Researcher: The target is a LytTr DNA-binding domain-containing protein from Spirosomataceae: MKTKPKIIDSVKPELLNQLEAVSNYTYLTYTDGSRQLSSYSLKVFAEIFTPKDFIRINRSLLVNRSFVKKYIKAGGKEYLQLKNDQTFIIPRRKTESLKLDFPSIFNN

The starting binder is a nanobody, numbered sequentially along its chain: QVQLQESGGGLVQPGGSLRLSCAASGSIVSDYNMGWYRQPPGKQREWVATIMISGKIKYADSVKGRFAISRDNAKNTVYLQMNDLKPEDTAVYYCNAWGGGTDSWGQGTQVTVSS

Backbone model:
Amino acid sequence: MKTKPKIIDSVKPELLNQLEAVSNYTYLTYTDGSRQLSSYSLKVFAEIFTPKDFIRINRSLLVNRSFVKKYIKAGGKEYLQLKNDQTFIIPRRKTESLKLDFPSIFNN
Amino acid sequence: QVQLQESGGGLVQPGGSLRLSCAASGSIVSDYNMGWYRQPPGKQREWVATIMISGKIKYADSVKGRFAISRDNAKNTVYLQMNDLKPEDTAVYYCNAWGGGTDSWGQGTQVTVSS
């Protein structure tokens, strides 16, 4: 059956801040700021990490809950800001469920 | 404070089934994201399944198709139906309620899968 990615066996999820899909790769960004490139898709990582620790924001972003800085509403759109000040648009279709599931982030 | 109590563990043969219960008191289960974790002998606690407040459900790859998480709001209880059990499913199973600043754990229930 599907082989578990080798990188996941050696990666401690608590040391990851965010994972981003870029072209055919996934960039893993660690708490120390270092980055690692993986040929596994973001979907593979999203299926393995617990939703308690990682939030799927959109097709391109999986973020550690602890790395979220704040939620922003501006100009009829909704955004998530990370502790490195990067800002990402939240798809409108995901907003309701994220507010339900992560109220300390999205209802403050 | 939400308090959680697991039950339903026991000894079962490979291929068998068990249903775990996580009864909550002090708060309503539907106000929390609810999860099951397990700690195999000599290993770290690992995630098994989650039912989110929104109703979304996710499973660890190792249990997909065999385990089913559900929530009964009338009984204030979350369940884990475990089918086609294997020796590697042997662990202490923990219930977890989280969200809204809360992260509460039960005491655990032992599941042993052995001939």

Modeller: Every structure here, and every gain or loss in binding, is a computed estimate rather than a measurement.

Researcher: Would changing the nanobody's threonine 50 to leucine and serine 54 to histidine strengthen its grip? Thr50 rests against target Pro51, while Ser54 touches target Ser97 and hydrogen-bonds to target Asp101 through both backbone and side chain.

Modeller: No, the predicted grip is far weaker, and no reliable binding position emerges. Histidine may be too bulky to replace serine's hydroxyl beside target Asp101, though leucine could also contribute.

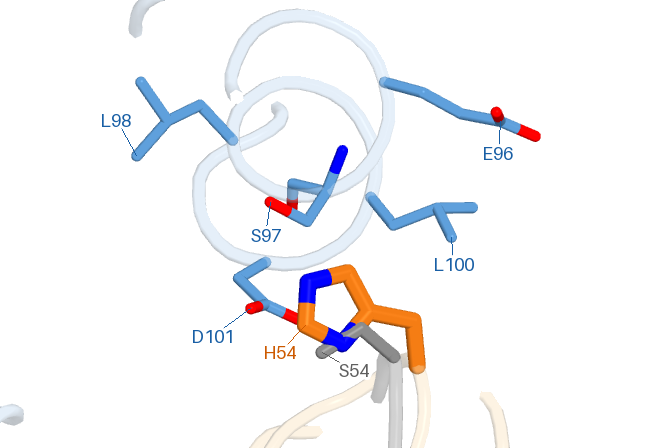
Serine 54 to histidine, overlaid on the parent's pose near target Ser97 and Asp101, with the old side chain gray, the new one orange and target residues blue. Dashes in these pictures mark polar contacts in a single prediction; some don't hold up in repeat predictions, and the text doesn't count them.

Researcher: Does a candidate with isoleucine 53 to histidine and glycine 100 to phenylalanine outperform the parent? Ile53 lies against target Leu100 and bonds through its backbone to target Asp101; Gly100 grazes target Pro103 and Ser104.

Modeller: It is predicted to underperform badly, without a settled placement. Histidine may suit the nonpolar leucine less well, or phenylalanine may crowd the CDR3 loop.

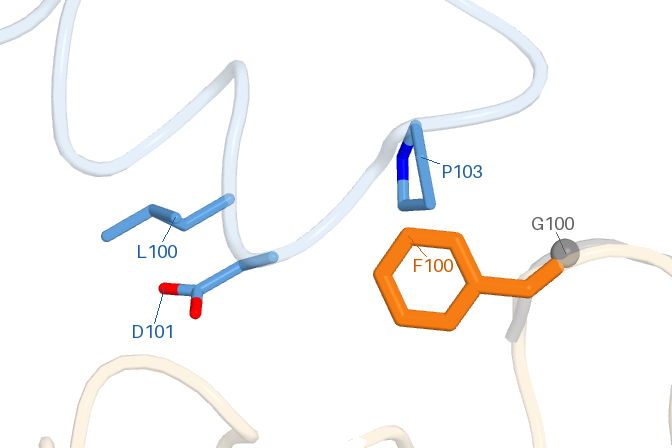
Glycine 100 to phenylalanine, overlaid near target Leu100, Asp101 and Pro103.

Researcher: Do methionine 52 to arginine, tyrosine 59 to phenylalanine and asparagine 96 to serine weaken the interaction? Met52 contacts target Pro51, Asp101 and Phe102, Tyr59 brushes target Glu47, and Asn96 hydrogen-bonds to target Lys52.

Modeller: Yes, the modelled interaction weakens greatly, and its geometry becomes uncertain. Arginine's charge may be costly between the target's proline and phenylalanine, but the substitutions cannot be separated.

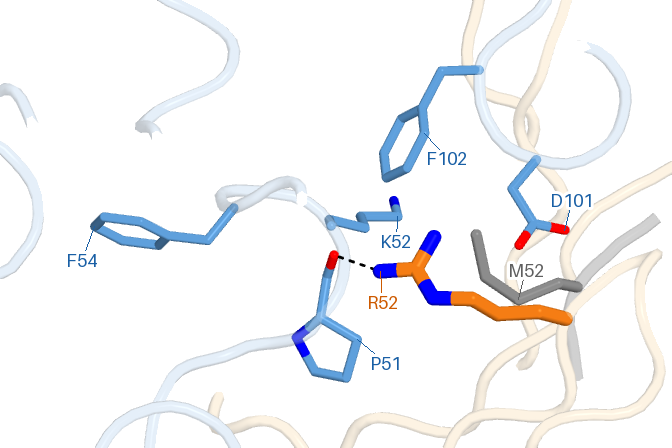
Methionine 52 to arginine, with target Pro51, Asp101 and Phe102.

Researcher: Should I prioritize threonine 50 to valine with glycine 101 to arginine? The binder's Thr50 meets target Pro51, and its Gly101 only skims target Ser104.

Modeller: No, predicted binding falls sharply, with no convincing complex. Valine keeps threonine's shape, so the missing hydroxyl or the large arginine in a flexible loop position might be responsible.

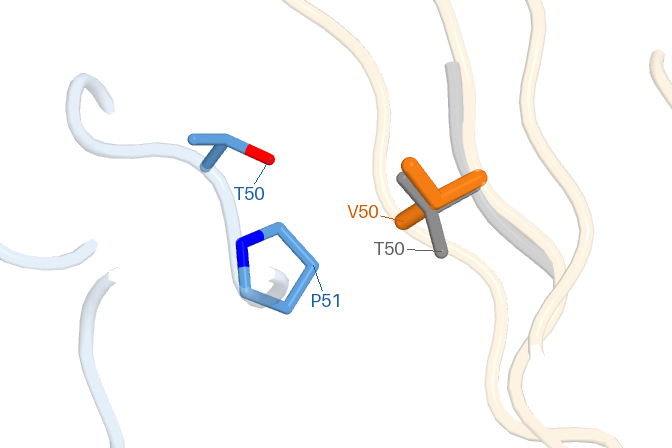
Threonine 50 to valine, overlaid near target Thr50 and Pro51.

Researcher: Tell me if asparagine 33 to tyrosine with serine 54 to arginine compromises binding. Asn33, in CDR1, hydrogen-bonds to the backbone of target Asp101, the residue Ser54 also holds.

Modeller: Yes, predicted binding is compromised. The nanobody docks differently: Tyr33 contacts target Leu15 and Asp32 and hydrogen-bonds to target Asp32 and Ser34, while Arg54 finds no lasting partner. Replacing both small polar residues probably disfavors the original site.

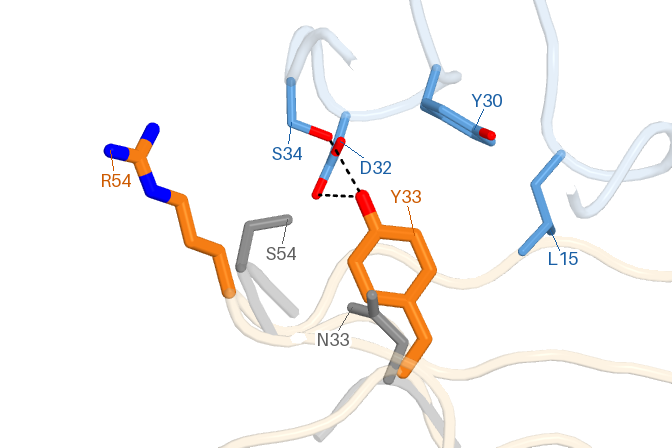
Asparagine 33 to tyrosine and serine 54 to arginine, with the parent overlaid on the new pose near target Leu15, Asp32 and Ser34.

Researcher: Would serine 54 to aspartate with glycine 100 to serine strengthen the grip? Ser54 bonds to target Asp101, and Gly100 just reaches target Pro103.

Modeller: No, the computed grip is much weaker, with no dependable pose. The new aspartate would face target Asp101, so repulsion between negative charges is a plausible cause.

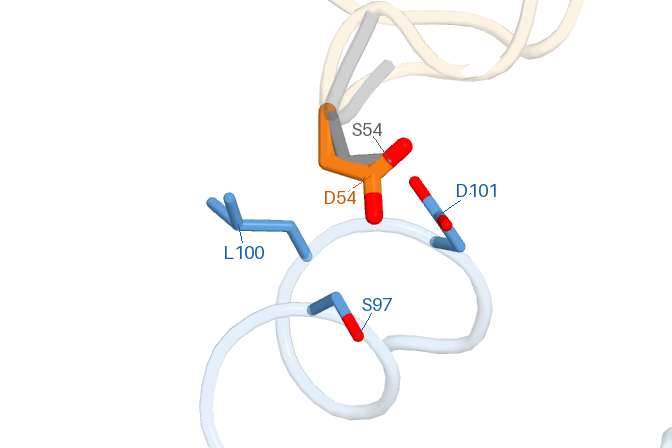
Serine 54 to aspartate, overlaid near target Ser97, Leu100 and Asp101.

Researcher: Is it fair to say that tryptophan 98 to tyrosine with glycine 100 to alanine beats the parent? Trp98, in CDR3, lies across target Pro51, Lys52, Arg65 and Phe102; Gly100 grazes target Pro103.

Modeller: No, it is predicted to fall far short and cannot be placed reliably. Tyrosine's smaller ring probably cannot cover the surface that tryptophan spans.

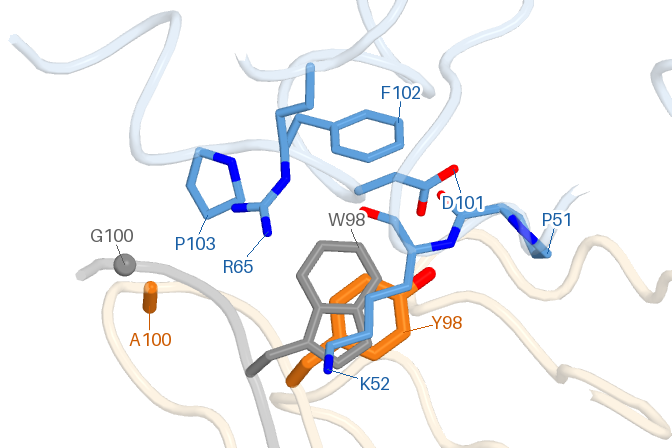
Tryptophan 98 to tyrosine and glycine 100 to alanine, with target Pro51, Lys52, Arg65 and Phe102.

Researcher: Do serine 54 to arginine and glycine 101 to tyrosine weaken the interaction? Ser54 sits against target Ser97 and Asp101, and Gly101 brushes target Ser104.

Modeller: Yes, severely in the prediction, leaving no clear arrangement. Arginine complements target Asp101 in charge but may be too long here, and losing glycine could restrict the loop.

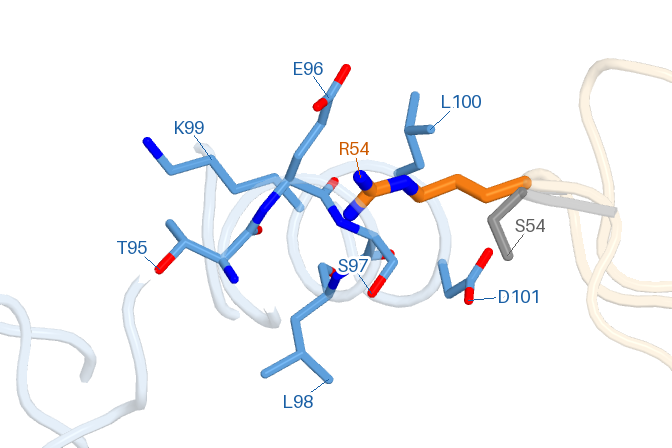
Serine 54 to arginine, overlaid near target Glu96, Ser97 and Asp101.

Researcher: Should I prioritize methionine 52 to phenylalanine, serine 54 to threonine and lysine 58 to tyrosine? In CDR2, Met52 and Ser54 meet target Asp101, while Lys58 touches target Pro51 and bonds to the backbone of target Ala46.

Modeller: No, expected binding drops steeply, and the docking is unresolved. Rigid rings may fit poorly where flexible chains lay, though no single substitution can be blamed.

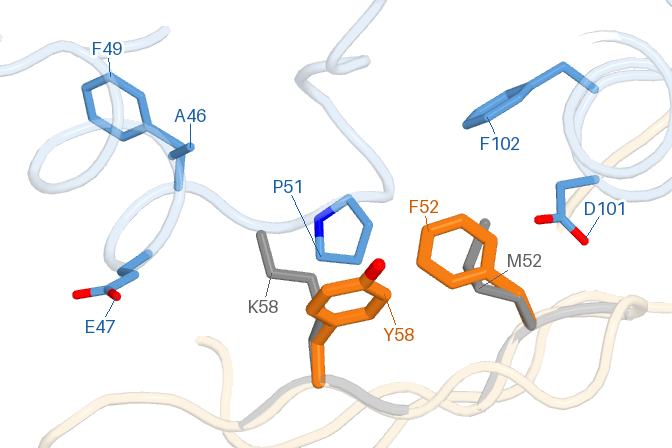
Methionine 52 to phenylalanine and lysine 58 to tyrosine, overlaid near target Ala46, Pro51 and Phe102.

Researcher: Tell me if threonine 50 to tyrosine with asparagine 96 to aspartate compromises binding. The binder's Thr50 contacts target Pro51, and its Asn96 hydrogen-bonds to target Lys52.

Modeller: It doesn't; predicted binding strengthens, and this candidate becomes the parent. Tyr50 rests on target Pro51, and Asp96 forms a salt bridge with target Lys52. Aromatic rings pair well with proline, and aspartate adds charge attraction, so either could help.

Elsewhere, binder Lys64 gains a salt bridge to target Glu47, and Ile53 gains packing against target Asp101. Binder Met52 loses target Pro51 and Phe102, and Lys58 loses its bond to target Ala46.

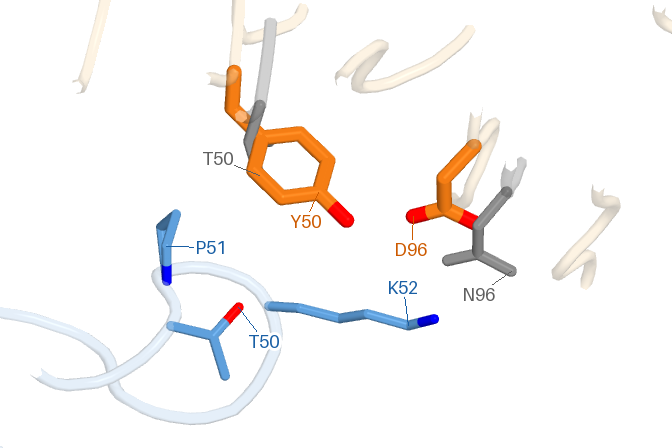
Threonine 50 to tyrosine and asparagine 96 to aspartate, with target Thr50, Pro51 and Lys52.

Researcher: Would tyrosine 50 to arginine with isoleucine 53 to proline strengthen this parent's grip? Tyr50 touches target Pro51; Ile53 contacts target Leu100 and bonds through its backbone to target Asp101.

Modeller: No, the modelled grip is far weaker, with no trustworthy placement. Proline lacks a backbone amide hydrogen and could break that bond, while arginine removes the aromatic ring.

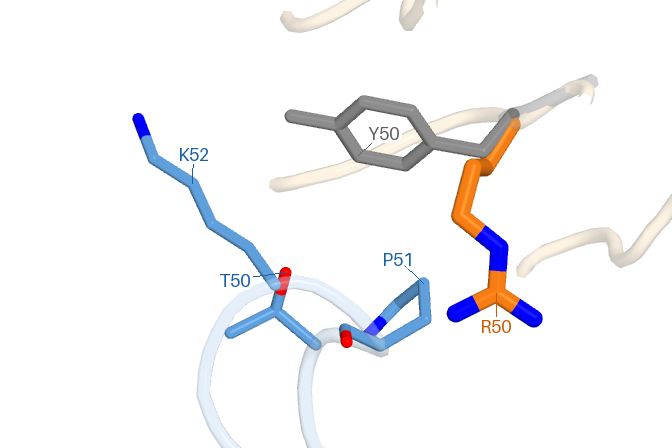
Tyrosine 50 to arginine, overlaid near target Thr50, Pro51 and Lys52.

Researcher: Does lysine 58 to tyrosine with aspartate 96 to arginine outperform the parent? Lys58 leans on target Pro51, and Asp96 pairs with target Lys52.

Modeller: No, it is computed to do much worse, without a definite pose. Arginine would turn attraction to target Lys52 into repulsion, a likely cause, though tyrosine may add to the loss.

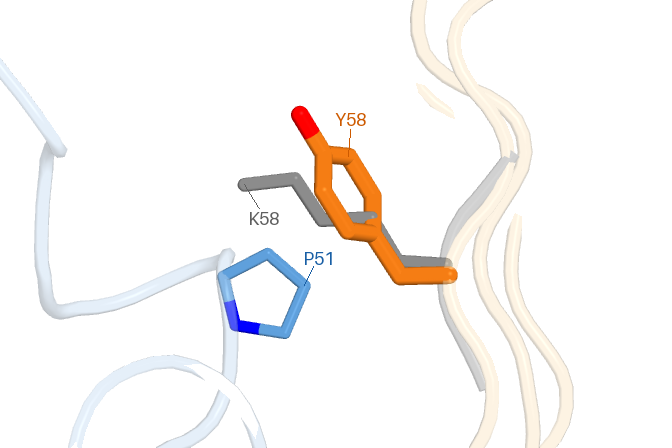
Lysine 58 to tyrosine, overlaid near target Pro51.

Researcher: Do isoleucine 53 to tryptophan, serine 54 to alanine and aspartate 96 to tyrosine weaken the interaction? Ile53 and Ser54 hold target Leu100 and Asp101, and Asp96 holds target Lys52.

Modeller: Yes, the predicted loss is large, and the complex is poorly defined. Removing both serine's hydroxyl and aspartate's charge probably loosens separate anchors at once.

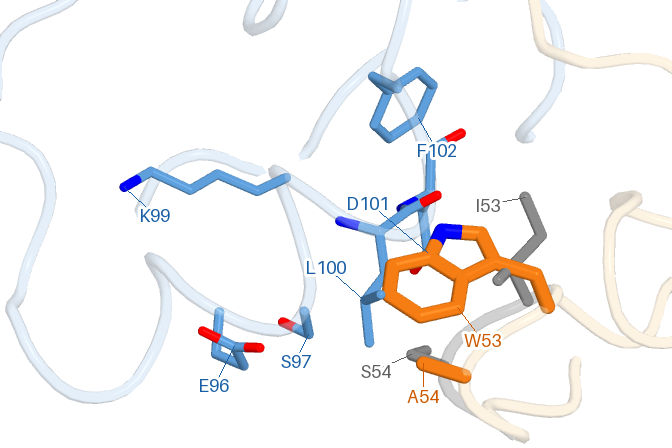
Isoleucine 53 to tryptophan and serine 54 to alanine, overlaid near target Ser97, Leu100 and Asp101.

Researcher: Should I prioritize asparagine 33 to glycine, tyrosine 50 to aspartate and serine 54 to glutamine? Asn33 and Ser54 bond to target Asp101, and Tyr50 covers target Pro51.

Modeller: No, computed binding falls a long way, and no position is convincing. Glycine has no side chain to bond with, glutamine may overreach, and aspartate is probably a poor partner for proline.

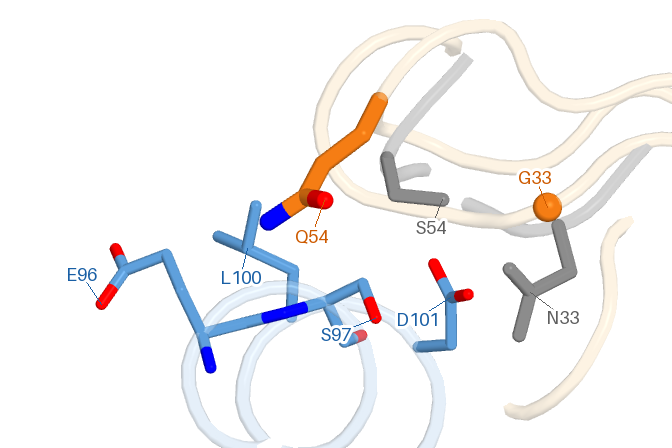
Serine 54 to glutamine and asparagine 33 to glycine, overlaid near target Ser97 and Asp101.

Researcher: Tell me if asparagine 33 to glutamate, tyrosine 50 to proline and glycine 100 to leucine compromise binding. The old residues meet the target's Asp101 backbone, Pro51 and, faintly, Pro103, respectively.

Modeller: Yes, predicted binding is heavily compromised, and the orientation is uncertain. Glutamate may be repelled by target Asp101, and proline may distort the nanobody's strand.

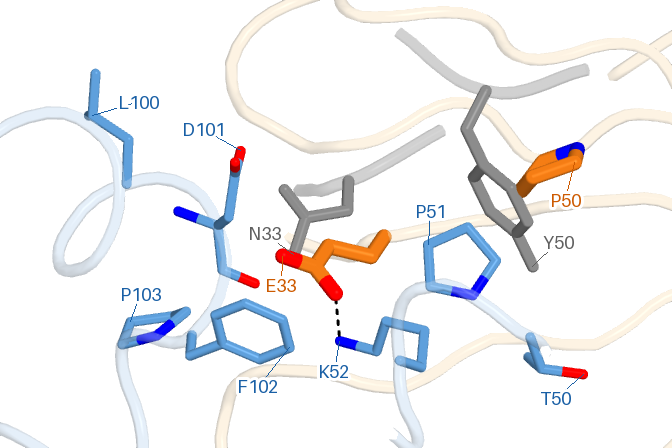
Asparagine 33 to glutamate and tyrosine 50 to proline, with target Pro51 and Asp101.

Researcher: Would asparagine 33 to aspartate with serine 54 to asparagine strengthen the grip? Both old residues hydrogen-bond to target Asp101.

Modeller: No, the expected grip is much weaker, with no secure docking. Aspartate lacks asparagine's hydrogen-bond donor and brings a like charge near target Asp101, while asparagine may not reproduce serine's geometry.

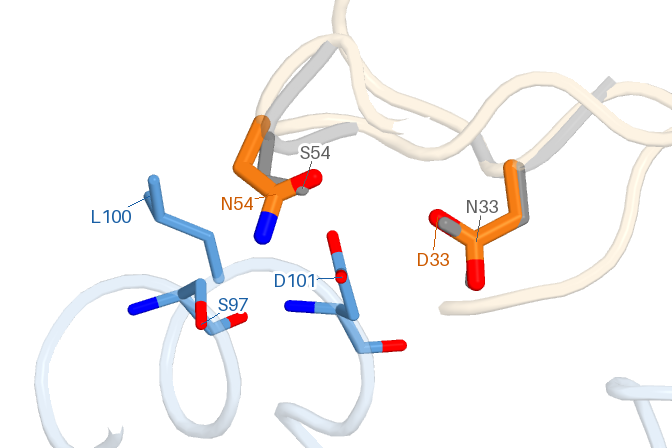
Serine 54 to asparagine and asparagine 33 to aspartate, overlaid near target Ser97 and Asp101.

Researcher: Do tyrosine 50 to phenylalanine, tyrosine 59 to arginine and glycine 100 to alanine together outperform the parent? Tyr50 lies on target Pro51, Tyr59 has no consistent partner, and Gly100 grazes target Pro103.

Modeller: Yes, this candidate is predicted to outperform the parent, and replaces it. The new residues make only light contact: Phe50 with target Pro51, Arg59 with target Glu47, and Ala100 with target Pro103.

Binder Tyr37, Trp47 and Met52 gain packing against target Lys52, Phe49 and Phe102, respectively, while binder Ile53 and Trp98 lose theirs against target Asp101 and Arg65. A small resettling or arginine's attraction to glutamate may help, but the contacts single out no cause.

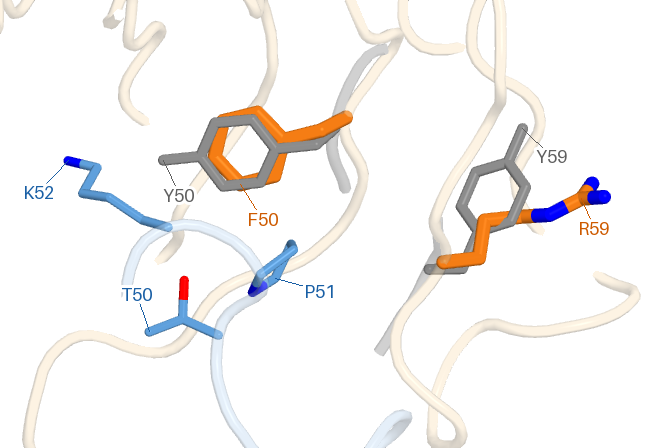
Tyrosine 50 to phenylalanine and tyrosine 59 to arginine, with target Thr50, Pro51 and Lys52.

Researcher: Do arginine 59 to lysine and aspartate 103 to serine weaken the interaction? Arg59 brushes target Glu47, and Asp103, in CDR3, forms a salt bridge with target Lys52.

Modeller: Yes, the modelled interaction weakens. Ser103 keeps only a hydrogen bond to target Lys52, and Lys59 has no stable contact. Binder Tyr37 also loses target Lys52, and binder Asp61 loses a backbone bond to target Glu47. The missing charge pair is a likely contributor.

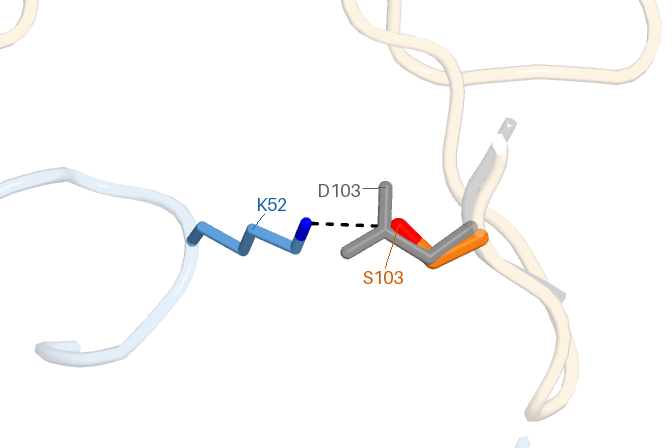
Aspartate 103 to serine, with target Lys52.

Researcher: Should I prioritize phenylalanine 50 to threonine, serine 54 to threonine and lysine 58 to tyrosine? Phe50 skims target Pro51, Lys58 rests on it, and Ser54 touches target Ser97 and Leu100 while bonding to target Asp101.

Modeller: No, predicted binding falls sharply. Yet the binder's Thr50, Tyr58 and Met52 all contact target Pro51, and Thr54 keeps serine's hydrogen bonds, so these contacts don't explain it. Framework losses may matter: Tyr37 leaves target Lys52, and Trp47 loses its contact with target Glu47 and its bond to the backbone of target Ile48.

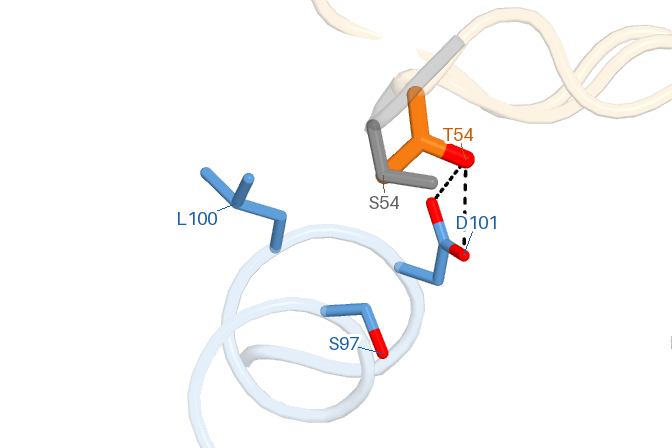
Serine 54 to threonine, with target Ser97, Leu100 and Asp101.

Researcher: Which design is best overall?

Modeller: The one carrying threonine 50 to phenylalanine, tyrosine 59 to arginine, asparagine 96 to aspartate and glycine 100 to alanine. It is predicted to bind far better than the start, with moderate confidence in its interface: QVQLQESGGGLVQPGGSLRLSCAASGSIVSDYNMGWYRQPPGKQREWVAFIMISGKIKRADSVKGRFAISRDNAKNTVYLQMNDLKPEDTAVYYCDAWGAGTDSWGQGTQVTVSS

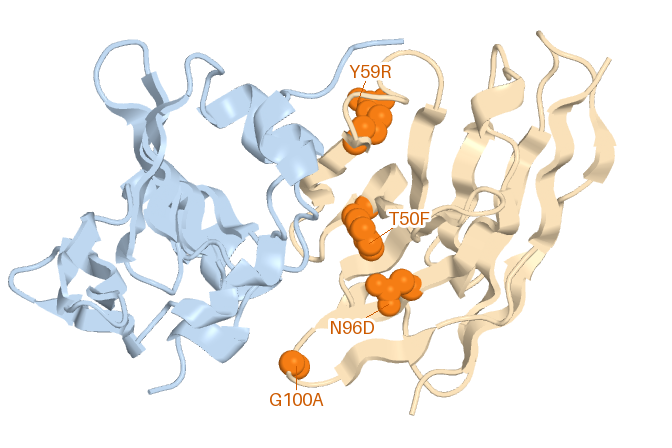
The final complex, with the target pale blue, the binder pale orange and side chains that differ from the start as orange spheres.

Researcher: What does this target want from a binder?

Modeller: The predictions favor aspartates at binder positions 96 and 103, both pairing with target Lys52. Around target Asp101 they favor compact, neutral hydrogen-bonding partners, Asn33 and Ser54, supported by the backbone of binder residues 53 and 54.

Nonpolar binder side chains supply the packing: Trp98 on target Pro51 and Phe102, Met52 on target Phe102, and Ile53 on target Leu100. Both predicted gains have an aromatic ring at binder position 50. The framework matters too, with Trp47 along target residues 47 to 51, Tyr37 bonding to target Thr50, and Lys64 pairing with target Glu47.

The predictions disfavor acidic or bulky residues at binder positions 33 and 54, positive charge at 96, proline at 50 or 53, and tyrosine at 58 or 98. Because every candidate combines substitutions, each of these preferences remains an inference.